# A two-helix minibinder against an ABC-three component systems protein

The target was an ABC-three component systems C-terminal domain-containing protein from Alphaproteobacteria, possibly just one domain of it.

Target sequence: MTEFSQVPRLLDRLDKEISHGDTCVEGFIDDLQMFQDRRSSGSLVGLEAKLTDAERQDQLESALMKKEHFAKLLAKMQHYPSAQKIFALFLARINDVFENHIVPHVSLLDRQEVDQIIEERIIQPTLSDMGSGFEHFTITHAHIRGMIYWLADRCYVRWS

Starting binder, 68 residues: SKEEAAERYLEDVNRLDREFREGVRRVEEAGRRGLSEEEVERRIDALFERYLDSEKRAELRYSKALAQ

Folding the sequences together gives this model.
């Protein structure tokens, strides 16, 4: 059983947390705070610089919009403990895929190959874990791409 | 220098992130003390818009420093 098999249980718990007003008062759990904290990785800082370096500047307007779309969802859901855990799991998946399957091979992968890895290893599995979601919480394709751009802005992923 | 510009940008956006999260926390506290759910959402949206405007200005200062 993978750690992502717990997402259906977390969604059920989140539904109850919303109904009962069971909120977190101490801020982010460690696994989420780790990605919230911006880091200096040396040479390139910020989403625009990273997209430009990867020759993806054509995506900038869409990327900013999707980053903001996710950031707003996070802000509105951040006080529910189960929502924090779901976000932390998906952000960790994104970080792991980039660290293990993209970044070590950037000199050998073209843009289409990187995008195929993203689709197959990040987007599709995350949509599958969410299933249909529920009335008060769903994560869309745009949110998932937004999470990628949000992490890039914080120096946890890069395309080049 | 480019390194100094990047460091200043990081300082600016880290401060903006902290201020935004503190603002959201205060609005959530007001919600627990009786502020309506509609008003809580409206105030969070307003805080978010101000955060985005401030982030854009920090990004412009960074871009200007790099263009020198």
């Amino acid at each position: 059983m993978t750690e992502f098999s717990q997402v259906p249980r977390l969604l059920d718990r989140l539904d109850k947390e919303i109904s009962h007003g069971d909120t977190c008062v101490e801020g982010f759990i460690d696994d989420l705070q780790m990605f919230q904290d911006r880091r200096s990785s040396g040479s390139l800082v910020g989403l625009e610089a990273k997209l430009t370096d990867a020759e993806r500047q054509d995506q900038l307007e869409s990327a900013l919009m999707k980053k903001e779309h996710f950031a707003k969802l996070l802000a509105k859901m951040q006080h529910y403990p189960s929502a924090q855990k779901i976000f932390a799991l998906f952000l960790a998946r994104i970080n792991d895929v980039f660290e293990n399957h993209i970044v070590p091979h950037v000199s050998l992968l073209d843009r289409q190959e990187v995008d195929q890895i993203i689709e197959e290893r990040i987007i599709q599995p995350t949509l599958s874990d969410m299933g249909s979601g529920f009335e008060h919480f769903t994560i869309t394709h745009a949110h998932i791409r937004g999470m990628i751009y949000w992490l890039a802005d914080r120096c946890y992923v890069r395309w080049s | 220098s480019k390194e100094e510009a990047a460091e200043r940008y990081l300082e600016d956006v880290n401060r903006l992130d902290r201020e935004f999260r503190e603002g959201v926390r205060r609005v959530e506290e007001a919600g627990r003390r009786g502020l309506s759910e509609e008003e809580v959402e409206r105030r969070i949206d307003a805080l978010f818009e101000r955060y985005l405007d401030s982030e854009k200005r920090a990004e412009l200062r960074y871009s200007k420093a790099l263009a020198q």

The site combined a target loop running from Gln36 to Gly46, a helical stretch from Lys67 to Gln78, and nearby residues including Phe28, His79, Asp153 and Arg154. The binder laid two helices across it. Every structure and change in binding described here came from a predictive model, and none was measured. Each round made substitutions in the template, meaning the best design up to that point.

## The loop and the basic side chains

Round 1 made Y9F/L10Q in binder helix 1, where Tyr9 rested on target Val45 and Leu10 on target Ser40. Computed binding went down. The variant had no reliable placement, so either the missing hydroxyl or the new glutamine could have been responsible.

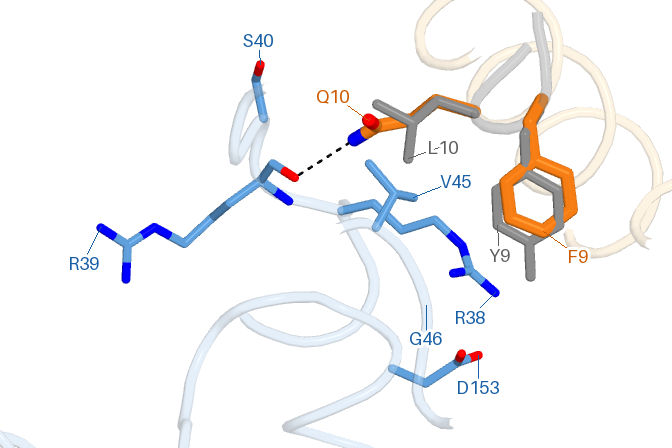
Y9F/L10Q near target Arg38, Ser40 and Val45, with old side chains gray, new ones orange and target residues blue. In every panel, a dashed line is a polar contact in that particular model; a bond that most other predictions lack is treated as absent in the text.

In round 2, D17H replaced a helix 1 aspartate that formed salt bridges with both Arg38 and Arg154 of the target. Computed binding fell sharply, and the model could not dock the variant with confidence. A mostly neutral histidine probably could not stand in for a negative charge shared by two arginines.

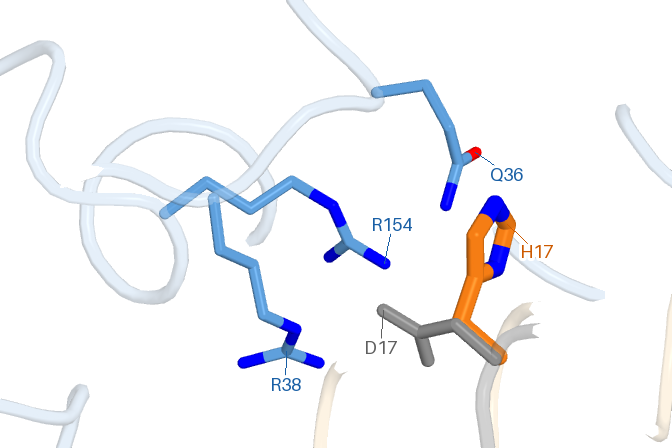
D17H overlaid on the template's pose, beside target Gln36, Arg38 and Arg154.

Round 3 moved to helix 2 with D45Y. Binder Asp45 had paired with target Lys72 and Lys76. The result was a large drop in computed binding, with no dependable pose. A bulky aromatic ring may have been a poor fit beside these two lysines.

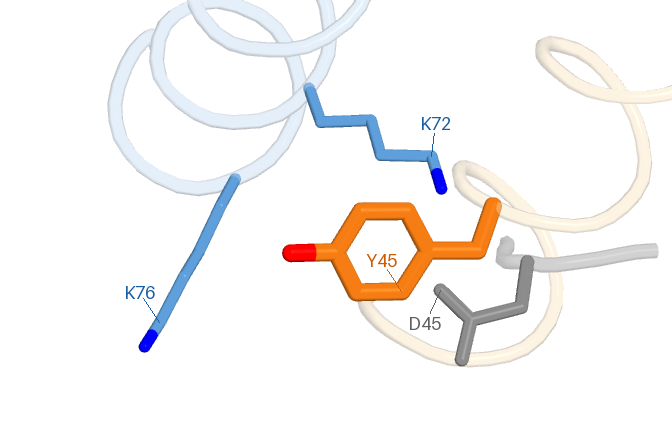
D45Y beside target Lys72 and Lys76.

D17V/R32E, in round 4, changed the binder's arginine-bridging Asp17 along with Arg32, which only grazed target Thr23. Computed binding went far down and the pose became uncertain. Valine cannot form salt bridges, making position 17 the likelier cause, although the two were not separated.

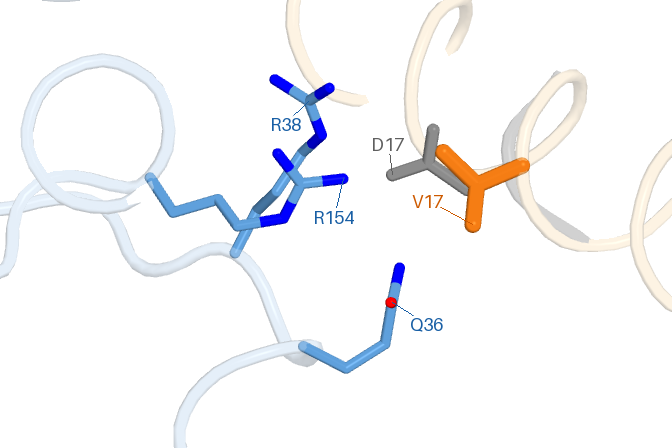
D17V overlaid on the template's pose, near target Gln36, Arg38 and Arg154.

Round 5 tested Y62S, late in helix 2, where the tyrosine just brushed target Val45. Computed binding declined, leaving no trustworthy pose. So light a contact hardly explained this, though the ring may have helped support the binder's own fold.

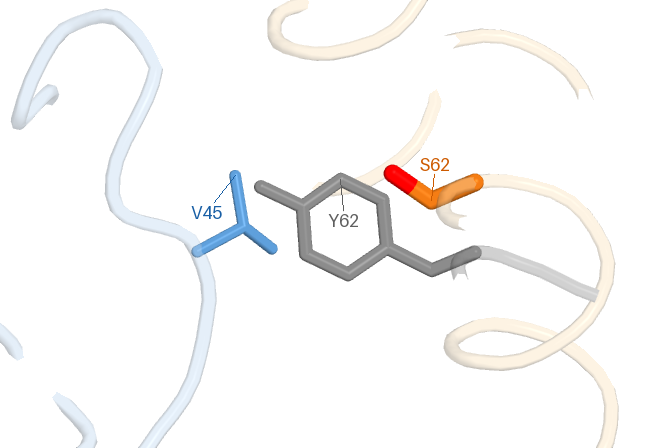
Y62S near target Val45.

Round 6 combined V13F/D17P. Binder Val13 had lain against target Arg38, one turn from the salt bridges of Asp17. Computed binding dropped steeply, and no clear arrangement emerged. Proline removes the charge and tends to break helices, while phenylalanine might have crowded Arg38.

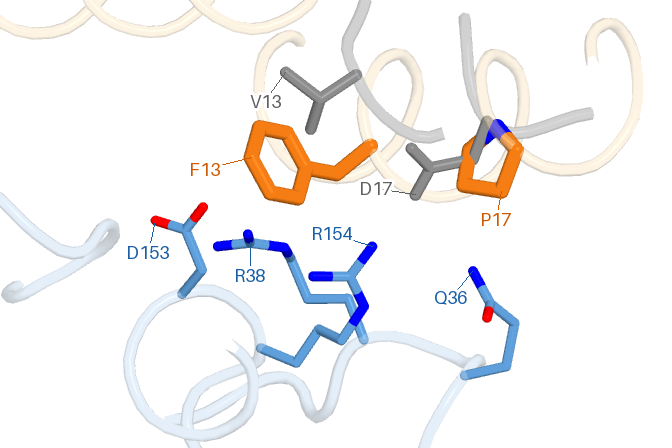
V13F/D17P near target Gln36, Arg38, Asp153 and Arg154.

## The edges of the interface

Round 7 made L10D/E28Q, toward opposite ends of helix 1. Leu10 had touched target Ser40, and Glu28 had packed against and hydrogen-bonded to target His79. Computed binding went up by a large margin, and this design became the template.

Binder Asp10 now hydrogen-bonded to both the side chain and the backbone of target Ser41. Binder Gln28 kept the His79 contacts and added hydrogen bonds to the backbone of target Ala75 and Lys76. A repulsion between binder Glu59 and target Glu48 also disappeared. Both new residues plausibly suited exposed backbone: a carboxylate accepts hydrogen bonds from NH groups, and an amide can donate them to carbonyls. Their separate contributions were unknown.

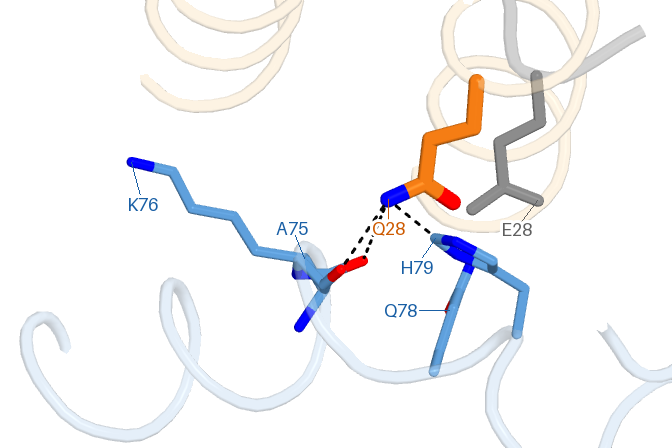
E28Q beside target Ala75, Lys76, Gln78 and His79.

In round 8, D45Q/R61N changed the binder aspartate that paired with target Lys72 and Lys76, and an arginine with no stable target contact. Computed binding rose, and both substitutions were carried forward.

Gln45 made a hydrogen bond to Lys72 in place of the two salt bridges, Asn61 stayed clear of the target, and binder Gln28 lost its hydrogen bond to His79. These contacts did not explain the gain. They did suggest that position 45 needed no charge, and that tyrosine's trouble had been its bulk or shape.

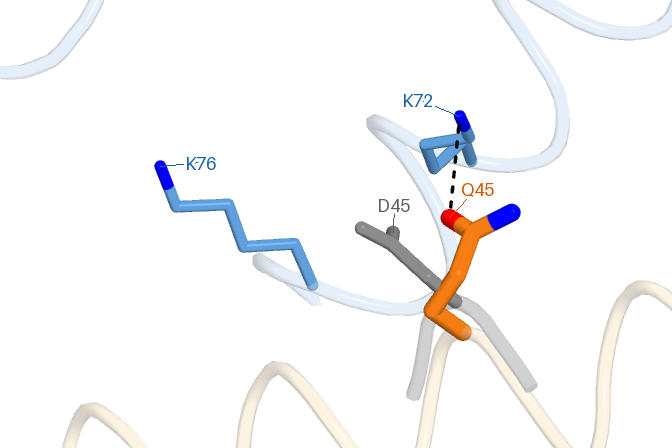
D45Q beside target Lys72 and Lys76.

## The central contacts and their neighbours

Round 9 introduced N14Q/D17Y. Binder Asn14 had leaned on target Arg38, and Asp17 still bridged Arg38 and Arg154. Computed binding fell a long way, with no credible pose. Gln14 could have contributed, but histidine, valine, proline and tyrosine at position 17 shared one shortcoming: none supplied a negative charge.

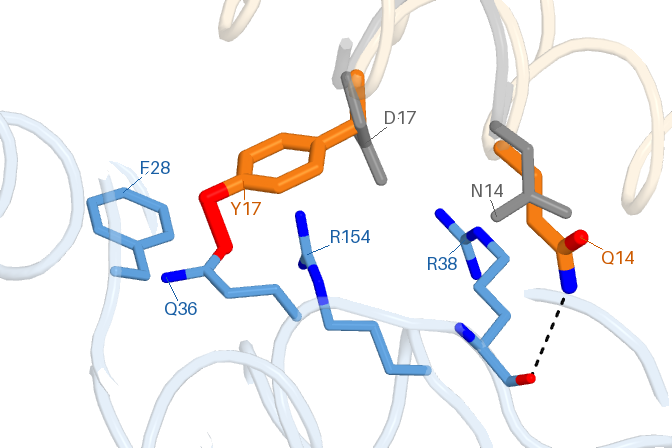
N14Q/D17Y near target Phe28, Gln36, Arg38 and Arg154.

Round 10 made F48R in helix 2, where the phenylalanine lay across target Glu68, Ala71 and Lys72. A steep fall in computed binding followed, and the model could not settle on a placement. The ring had probably covered the alanine and the nonpolar stems of its neighbours, a job ill suited to arginine, whose charge would also sit near Lys72.

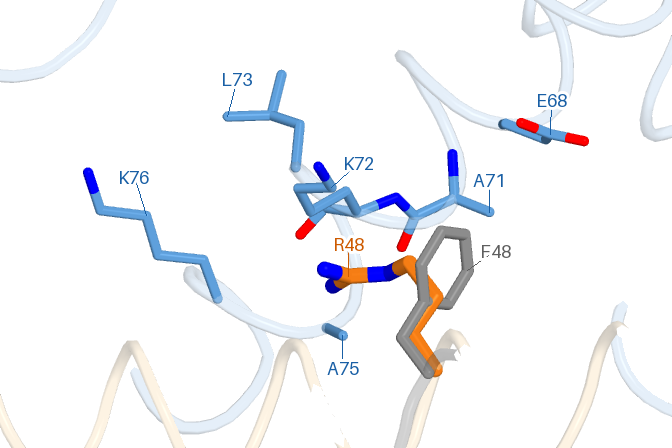
F48R overlaid on the template's pose, against target Glu68, Ala71, Lys72 and Ala75.

I44W/Y62I came in round 11. Binder Ile44 had made only glancing contact with target Ala75, while Tyr62 by now packed against target Val45. Computed binding went down heavily.

The binder shifted. Trp44 lay against target Glu26, Gly27, Phe28 and Gln78, hydrogen-bonding to the last, and Ile62 made no lasting contact. Binder Tyr9 gained a hydrogen bond to target Asp153 and binder Arg21 a salt bridge to target Asp37, but Asp10 lost its hold on Ser40 and Ser41. The large tryptophan may have pushed the binder into a position where new contacts did not repay the lost ones.

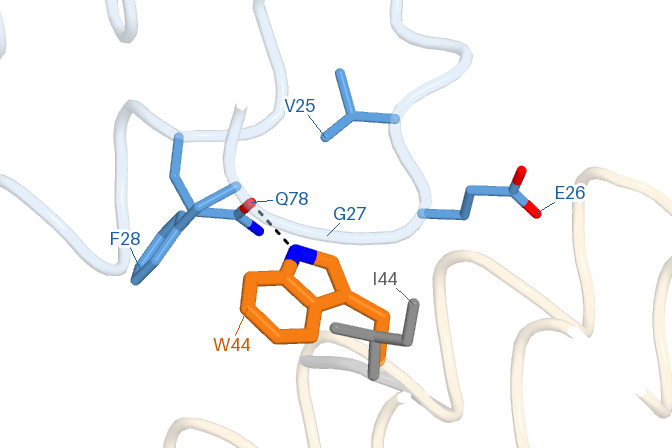
I44W near target Glu26, Gly27, Phe28 and Gln78, with the old binder overlaid on the new pose.

Round 12 tried L52M/E55D. Binder Leu52 had rested on target Glu68, and Glu55 had formed salt bridges with target Arg38 and Lys67, despite lying near the like-charged Asp153. Computed binding was much lower, and the pose was unresolved. Aspartate may have been too short to reach both partners, though methionine could have shared the blame.

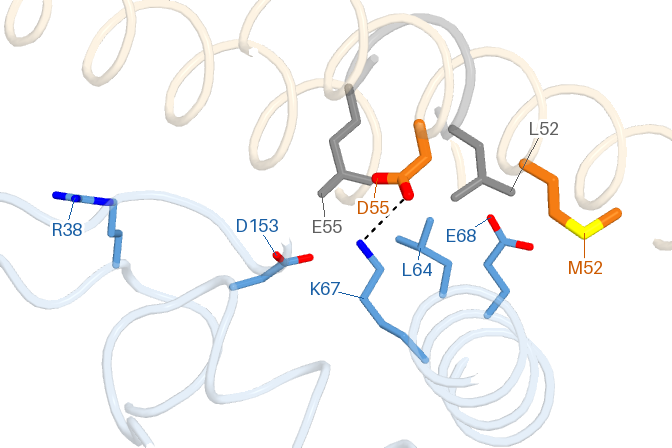
L52M/E55D near target Arg38, Lys67, Glu68 and Asp153.

## Along helix 1 and across to helix 2

In round 13, D10E lengthened the binder side chain that touched target Ser40 and hydrogen-bonded to Ser41. Computed binding plunged, and no convincing pose remained. Since the charge was unchanged, the loop appeared to need the carboxylate at aspartate's shorter reach.

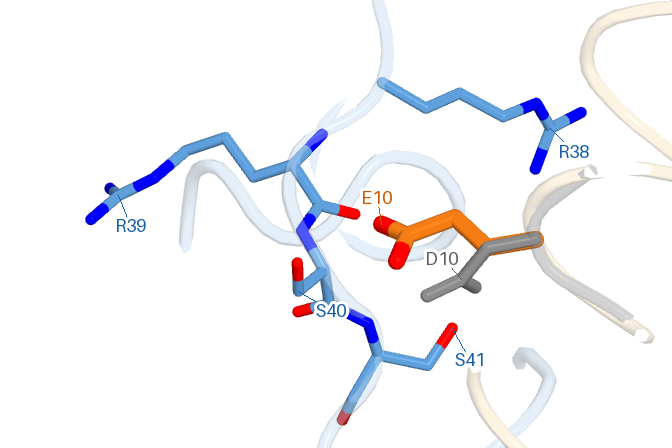
D10E overlaid on the template's pose, beside target Arg38, Arg39, Ser40 and Ser41.

Round 14 paired K2S/R32E. Binder Lys2 had no consistent target contact, and Arg32 by this stage hydrogen-bonded to target Thr23. Computed binding decreased. Ser2 likewise made no steady contact, Glu32 still bonded to Thr23, and binder Gln28 regained its hydrogen bond to His79, so the contacts left the decline unexplained.

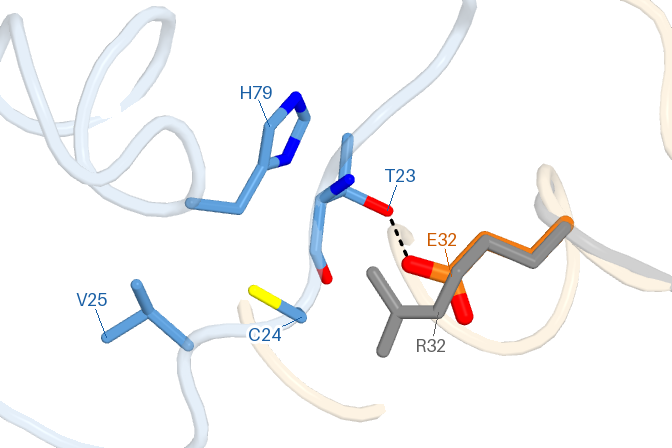
R32E near target Thr23, Cys24, Val25 and His79.

Round 15 made Y9Q alone, replacing the binder ring that lay on target Val45. Computed binding went down sharply, and the variant could not be placed reliably. Glutamine probably offered the valine too little nonpolar surface. Phenylalanine had kept the ring in round 1, but its pairing with L10Q left the hydroxyl's role open.

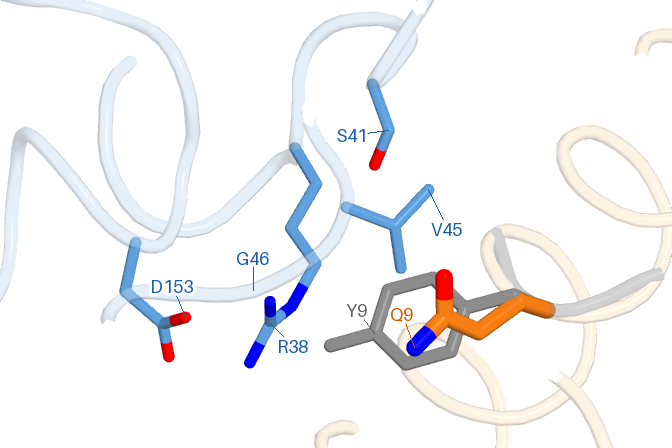
Y9Q overlaid on the template's pose, near target Arg38, Ser41, Val45 and Asp153.

R21H, in round 16, changed a helix 1 arginine that packed against target Phe28 and hydrogen-bonded to target Gln33. Computed binding went up, and the variant became the template.

His21 nestled against target Phe28, Leu74 and Ala75, and hydrogen-bonded to Gln78 through both its backbone and its side chain. Binder Gln28 also gained a bond to Gln78 and binder Glu41 a salt bridge to Lys72, while binder Tyr51 lost a hydrogen bond to Arg38. A compact ring with polar nitrogens seemed to suit this nonpolar patch and its polar rim better than a long, charged chain.

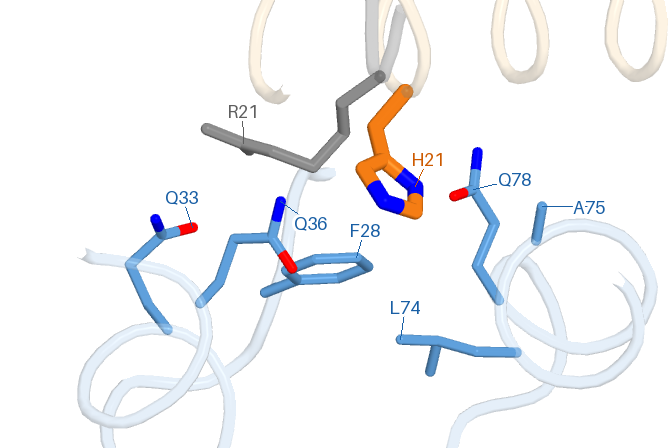
R21H among target Phe28, Gln33, Leu74, Ala75 and Gln78.

Round 17 made F48A/E59R. Binder Phe48 had covered target Glu68, Ala71 and Lys72, and Glu59 had sat near the like charge of target Asp153. Computed binding dropped greatly, with no well-defined pose. Reversing the charge might have eased that repulsion, but losing the ring probably cost more, consistent with F48R. Neither substitution was tested alone.

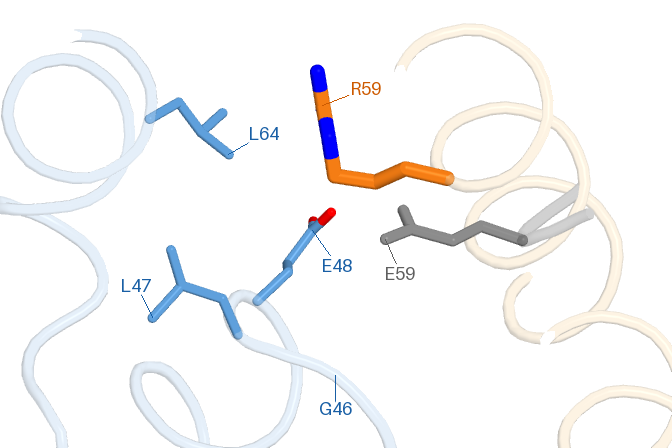
E59R near target Gly46, Leu47, Glu48 and Leu64.

## The whole interface

The best design came from round 16 and carried L10D/R21H/E28Q/D45Q/R61N. Its computed binding was far above that of the starting binder, and its interface was predicted with confidence.

Final sequence: SKEEAAERYDEDVNRLDREFHEGVRRVQEAGRRGLSEEEVERRIQALFERYLDSEKRAELNYSKALAQ

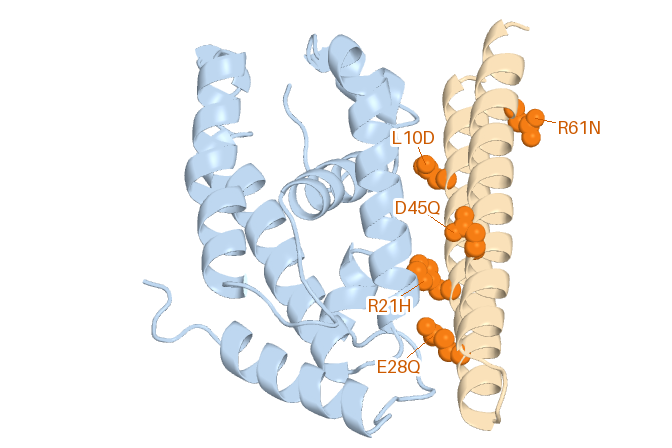
The final complex, with the target pale blue, the binder pale orange and side chains that differ from the start as orange spheres.

On binder helix 1, the predictions favored an aspartate at 17 between target Arg38 and Arg154, and another at 10 against Ser41. They also favored tyrosine at 9 over Val45, and histidine at 21 against Phe28, Leu74 and Ala75. Glutamine at 28, reaching the backbone of Ala75 and Lys76, was favored in combination with Asp10.

On helix 2, they favored phenylalanine at 48 across target Glu68, Ala71 and Lys72, and tyrosine at 62 near Val45. Glutamate at 55 probably supplied the reach needed for Arg38 and Lys67, while a neutral glutamine sufficed at 45 beside Lys72.

The predictions argued against removing the charge at binder position 17, lengthening the acid at 10, giving up the rings at 9, 48 or 62, and putting a bulky aromatic at 45 or, less certainly, at 44.